# Antibody replacements against a bacterial lipoprotein

Our target is a bacterial periplasmic or secreted lipoprotein, possibly just one domain of it.

Target: MSISSREAIRKIEADGWYKAGQTGDHIHFKHPTKPGKATIPHPNKDLTIKTIRSIEKQTGVSLR

Starting antibody Fv, with each chain numbered sequentially: VH: EVQLVESGGGLVQPGGSLRLSCAASGFTSSNYEMHWVRQAPGKGLEWVASIVMNKGSASYADSVKGRFTISADTSKNTAYLQMNSLRAEDTAVYYCAREDHGDLNSIGALHYWGQGTLVTVSS VL: DIQMTQSPSSLSASVGDRVTITCRASQSIRYYLAWYQQKPGKAPKLLIYSASTLQSGVPSRFSGSRSGTDFTLTISSLQPEDFATYYCQQYFTDFFTFGQGTKVEIK

The structures and binding changes we discuss are computational predictions, not observations.

## Heavy E33D and E99W

Applied to the starting design, our template, heavy E33D and E99W strongly disfavor predicted binding. Both glutamates form salt bridges with target Arg6, and heavy Glu33 also pairs with target Lys45. The mutant has no reliable pose; shortening one acid and removing the other plausibly leaves these positive charges poorly matched.

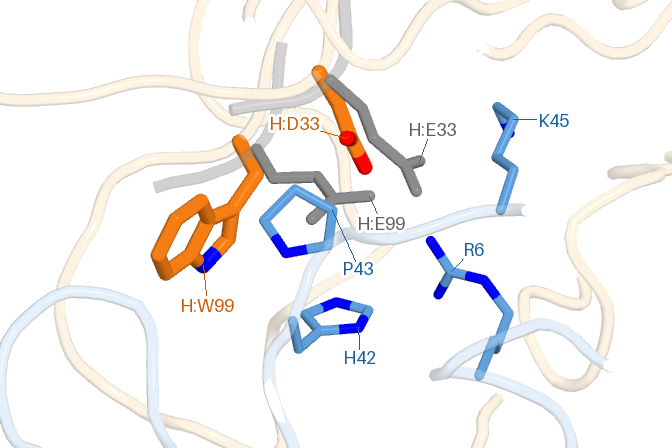
Heavy E33D and E99W laid onto the template's pose, with old side chains gray, new ones orange, and target Arg6, His42, Pro43 and Lys45 blue. Each close-up shows one of several predicted models, with close polar atoms joined by dashes; the text follows the consensus of the predictions, so the two can differ.

## Heavy L104S and N105S

With heavy L104S and N105S, we expect a better binder. Heavy Leu104 lies against target Lys19, Gly21, Gln22 and Ile27, whereas serine keeps only Lys19. Neither residue at heavy 105 makes steady contact. Smaller side chains may let CDR-H3 resettle, since the backbone of heavy Ile107 gains a hydrogen bond to target Arg10. This mutant becomes the template.

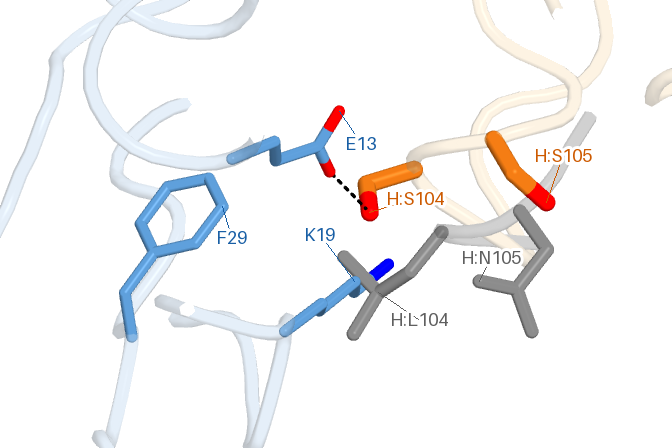
Heavy L104S and N105S near target Glu13, Lys19 and Phe29, with the old binder laid onto the new pose.

## Heavy S57V and S104P

For heavy S57V and S104P, the computed verdict is severely detrimental. The serines rest against target Lys45 and Lys19, respectively, but the mutant cannot be placed with confidence. Proline may constrain the loop, or valine may crowd Lys45.

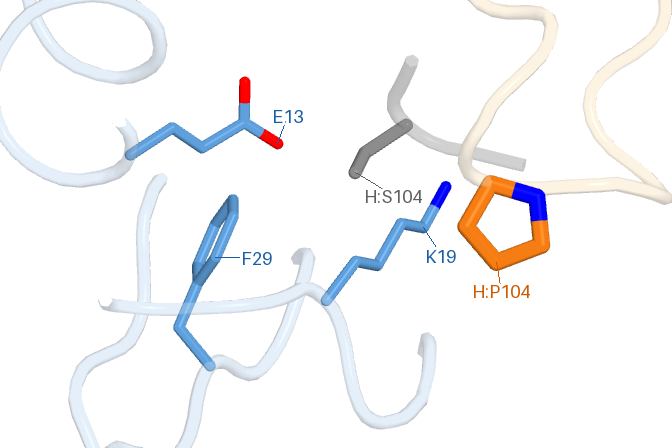
Heavy S104P with target Glu13, Lys19 and Phe29.

## Heavy V52I and S57N

After heavy V52I and S57N, predicted binding is reduced. Both CDR-H2 positions still touch target Lys45, and isoleucine keeps target Pro43 while adding Asn44. These contacts don't explain the decline, so we retain the template.

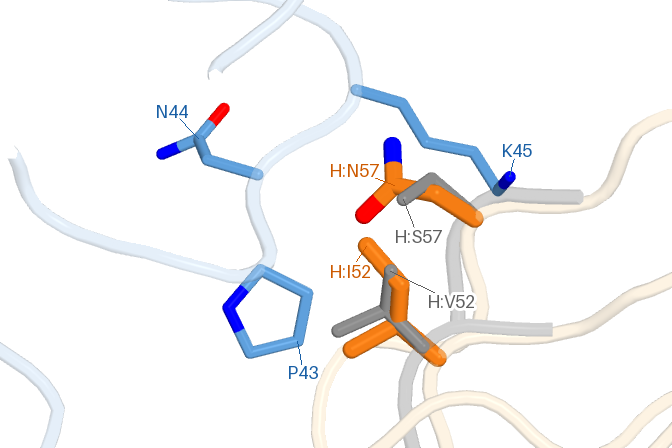
Heavy V52I and S57N beside target Pro43, Asn44 and Lys45.

## Heavy S104Q and light Y91K

Together, heavy S104Q and light Y91K weigh heavily against predicted binding. In the template, heavy Ser104 touches target Lys19, and the backbone of light Tyr91 hydrogen-bonds to target Arg10. No dependable pose emerges. A lysine near the target's arginines could be repelled, though we cannot separate the replacements.

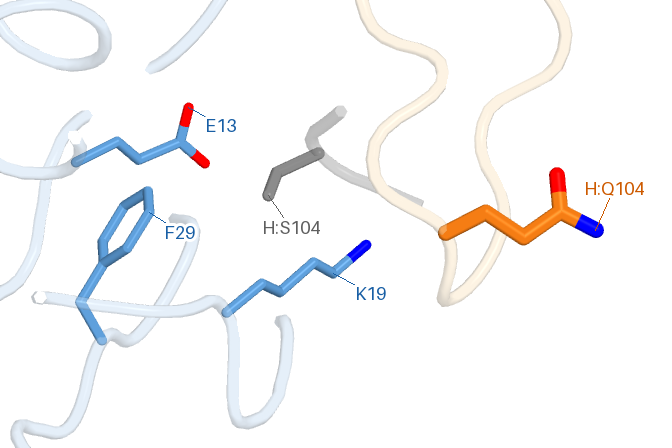
Heavy S104Q laid onto the template's pose, near target Glu13, Lys19 and Phe29.

## Light Y32W and F92W

Light Y32W and F92W give what is likely a much poorer binder. Both original rings lie against target Arg10, and light Tyr32 hydrogen-bonds to target Glu13. The mutant's pose is uncertain. Tryptophans may be too bulky here, and they lack tyrosine's hydroxyl.

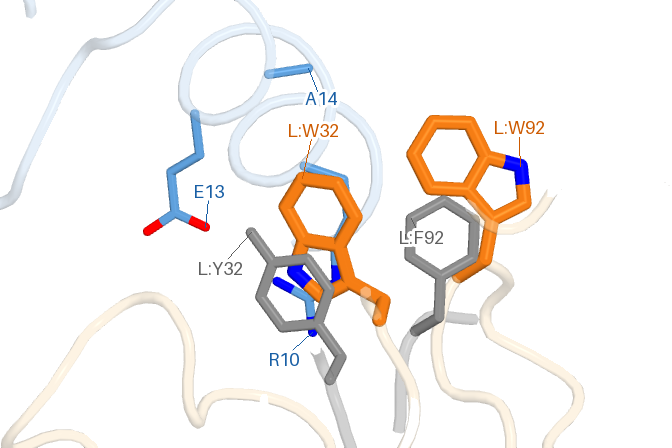
Light Y32W and F92W with target Arg10, Glu13 and Ala14.

## Heavy I107F and light R30I

The model judges heavy I107F with light R30I detrimental. Phenylalanine keeps the isoleucine's contacts with target Arg10 and His42, and adds Arg6, Ile9 and Ile27. Meanwhile, light position 30 loses its hold on target Ala14. Either replacement could be responsible, and we keep neither.

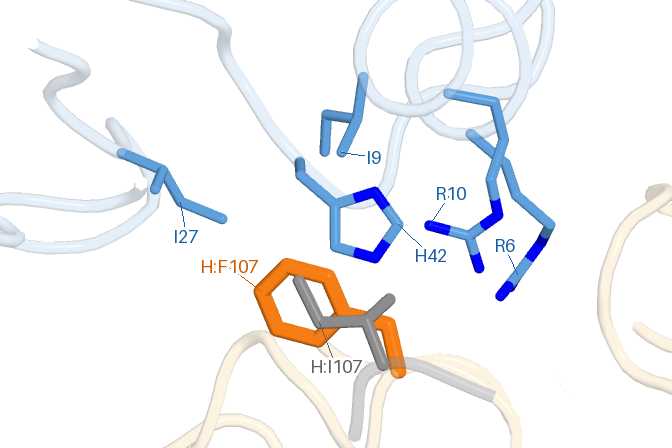
Heavy I107F among target Arg6, Ile9, Arg10, Ile27 and His42.

## Heavy G108D

Following heavy G108D, predicted binding improves. Glycine only grazes target Arg6; aspartate forms a salt bridge with it and hydrogen-bonds to target His42. An acid seems to suit this basic patch, even though heavy Glu99 loses its own bridge to Arg6 and heavy Ile107 loses contacts. This is our new template.

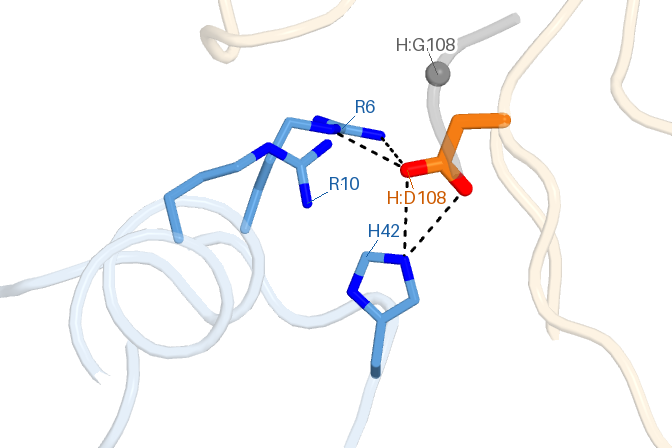
Heavy G108D with target Arg6, Arg10 and His42.

## Heavy V52Y

Introduced alone, heavy V52Y strongly disfavors modelled binding. Tyrosine keeps valine's contacts with target Pro43 and Lys45, and reaches Asn44 and Arg6. But look at the neighbors: heavy Glu33 and Ser50 lose their bonds to Lys45, and heavy Lys55 loses its salt bridge with target Asp25. The ring probably displaces this polar network.

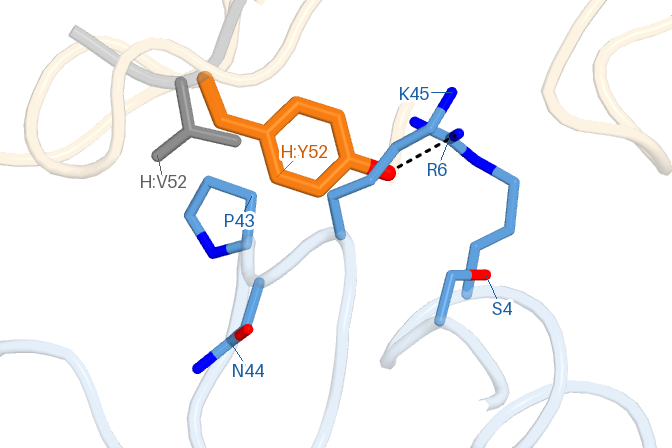
Heavy V52Y with target Arg6, Pro43, Asn44 and Lys45.

## Light Y91G and F92N

With light Y91G and F92N, we expect a far weaker binder. Both backbone hydrogen bonds to target Arg10 disappear, along with the phenylalanine's packing, and heavy Asp108 lets go of target Arg6 and His42. The rings may hold CDR-L3 in shape, so even backbone bonds could depend on side chains.

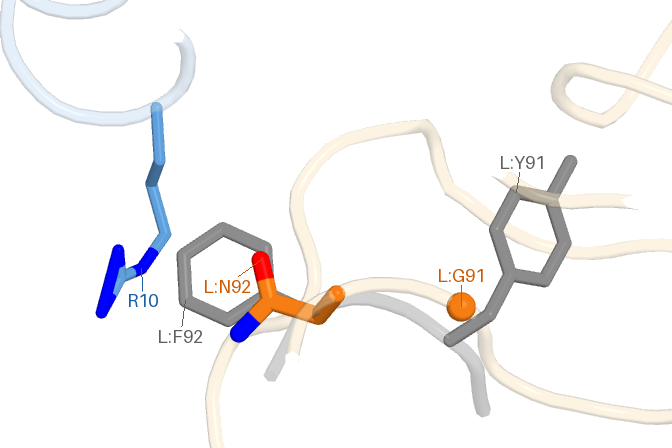
Light Y91G and F92N beside target Arg10.

## Heavy Y32L and S59H

For heavy Y32L and S59H, the prediction is sharply unfavorable. Leucine, like tyrosine, only brushes target Pro43, and histidine preserves serine's hydrogen bond and packing with target Lys45. The contacts leave this loss unexplained.

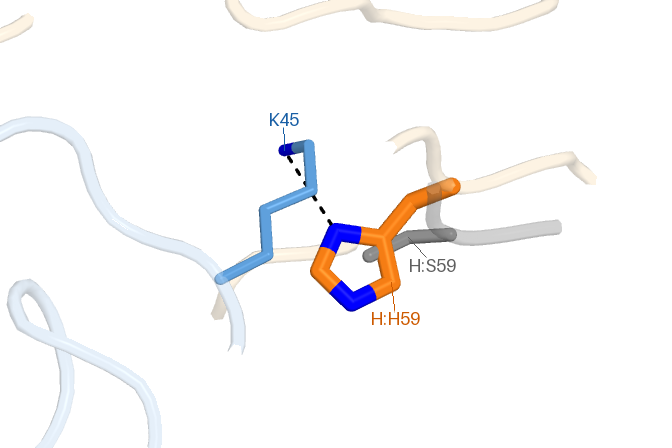
Heavy S59H beside target Lys45.

## Light T93W

After light T93W, computed binding falls steeply. Threonine scarcely meets target Arg6, yet tryptophan leaves us without a trustworthy pose. Perhaps its bulk disturbs the CDR-L3 neighbors that hold target Arg6 and Arg10.

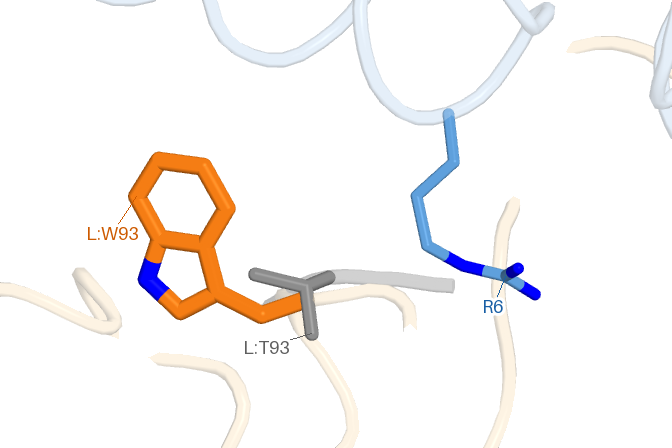
Light T93W laid onto the template's pose, near target Arg6.

## Heavy D100N and D103G

Applied to the template, heavy D100N and D103G favor predicted binding. Neither aspartate has a steady target contact, nor does the new asparagine. Now the backbones of heavy Gly103 and Ser105 hydrogen-bond to target Lys19, while heavy Ser106 gains target Ile9 and Glu13. Glycine's flexibility or the reduced charge may permit this rearrangement, which costs heavy Asp108 its bonds to target Arg6 and His42. We carry both replacements forward.

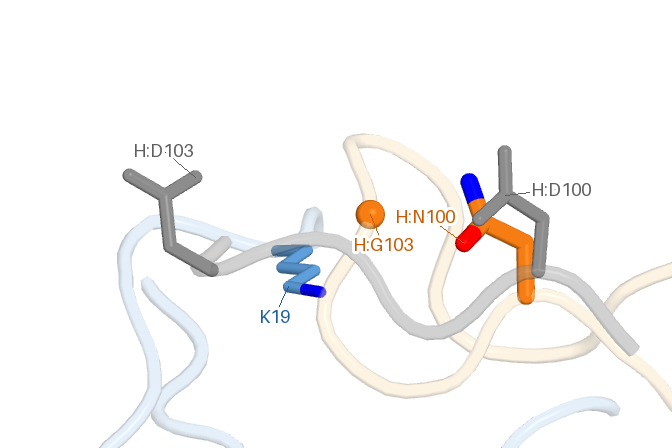
Heavy D100N and D103G near target Lys19, with the old binder laid onto the new pose.

## Light F92H and F96L

Light F92H and F96L likely make a much poorer binder. Histidine still touches target Arg10 but loses the backbone hydrogen bond, and leucine hardly reaches target Arg6, where phenylalanine packed. Aromatic faces can support an arginine's flat, charged end, and these substitutes may do that less well.

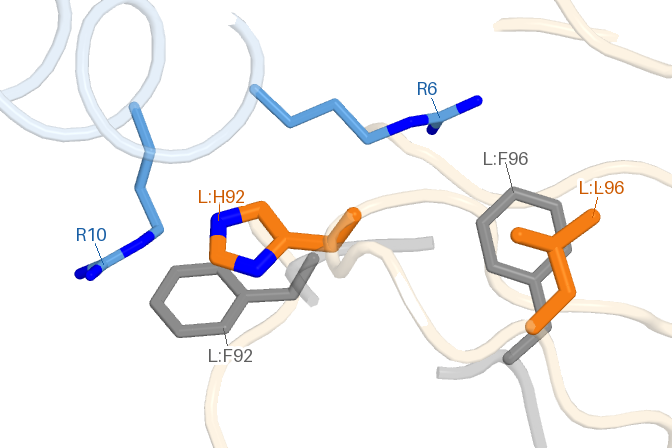
Light F92H and F96L with target Arg6 and Arg10.

## Light Y31F and F96W

The computed verdict on light Y31F and F96W is strongly detrimental. Removing the tyrosine hydroxyl removes a hydrogen bond to target Glu13. Tryptophan still lies against target Arg6, but light Tyr91 loses its backbone bond there, and heavy Ser106 slips from target Ile9 and Ile27. Both replacements may contribute.

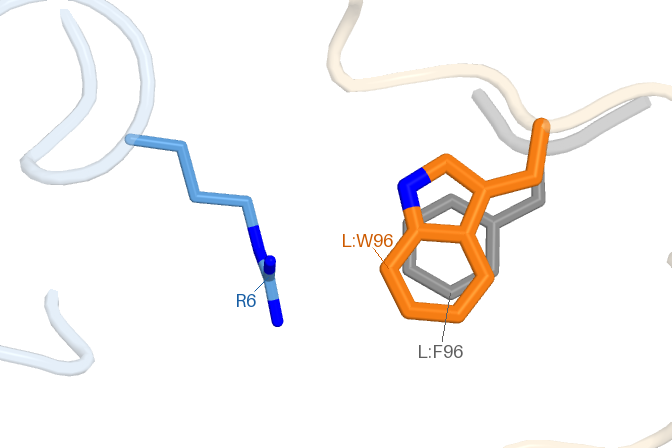
Light F96W beside target Arg6.

## What this target wants

Our best design carries heavy D100N, D103G, L104S, N105S and G108D, all in CDR-H3, and is predicted to bind far better than the start.

Final design: VH: EVQLVESGGGLVQPGGSLRLSCAASGFTSSNYEMHWVRQAPGKGLEWVASIVMNKGSASYADSVKGRFTISADTSKNTAYLQMNSLRAEDTAVYYCARENHGGSSSIDALHYWGQGTLVTVSS VL: DIQMTQSPSSLSASVGDRVTITCRASQSIRYYLAWYQQKPGKAPKLLIYSASTLQSGVPSRFSGSRSGTDFTLTISSLQPEDFATYYCQQYFTDFFTFGQGTKVEIK

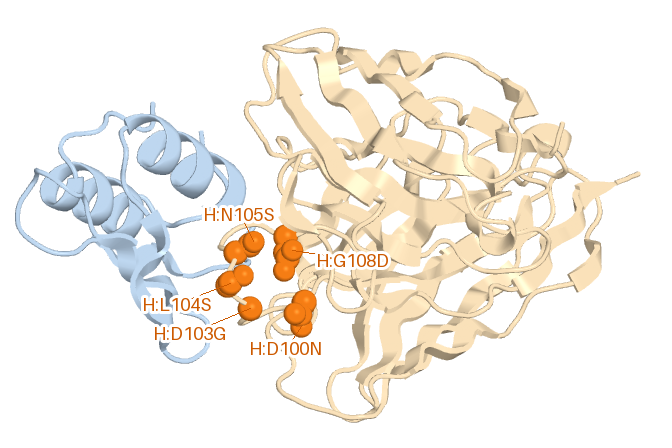
The final complex, with the target pale blue, the binder pale orange, and changed side chains as orange spheres.

The predictions favor acids and aromatic rings around the target's helical arginines. Heavy Glu33 and light Asp94 pair with Arg6, and light Phe96 packs against it. Light Tyr32 and Phe92 support Arg10, while the hydroxyls of light Tyr31 and Tyr32 bond to target Glu13. Heavy Asp108 helps when introduced, although its salt bridge does not persist.

At target Pro43 and Lys45, they favor compact side chains: heavy Val52 and Ser57 for packing, and heavy Ser50 and Ser59 for hydrogen bonds. Small CDR-H3 residues appear to bring the backbone up to target Lys19 and let heavy Ser106 settle against target Ile9, Ile27 and Phe29.

They argue against extra bulk at heavy 52 or light 93 and, judging from paired replacements, against swapping the light-chain aromatics or disturbing heavy Glu33 and Glu99 together. A replacement can reach more of the target and still lower predicted binding, so we should always check what its neighbors lose.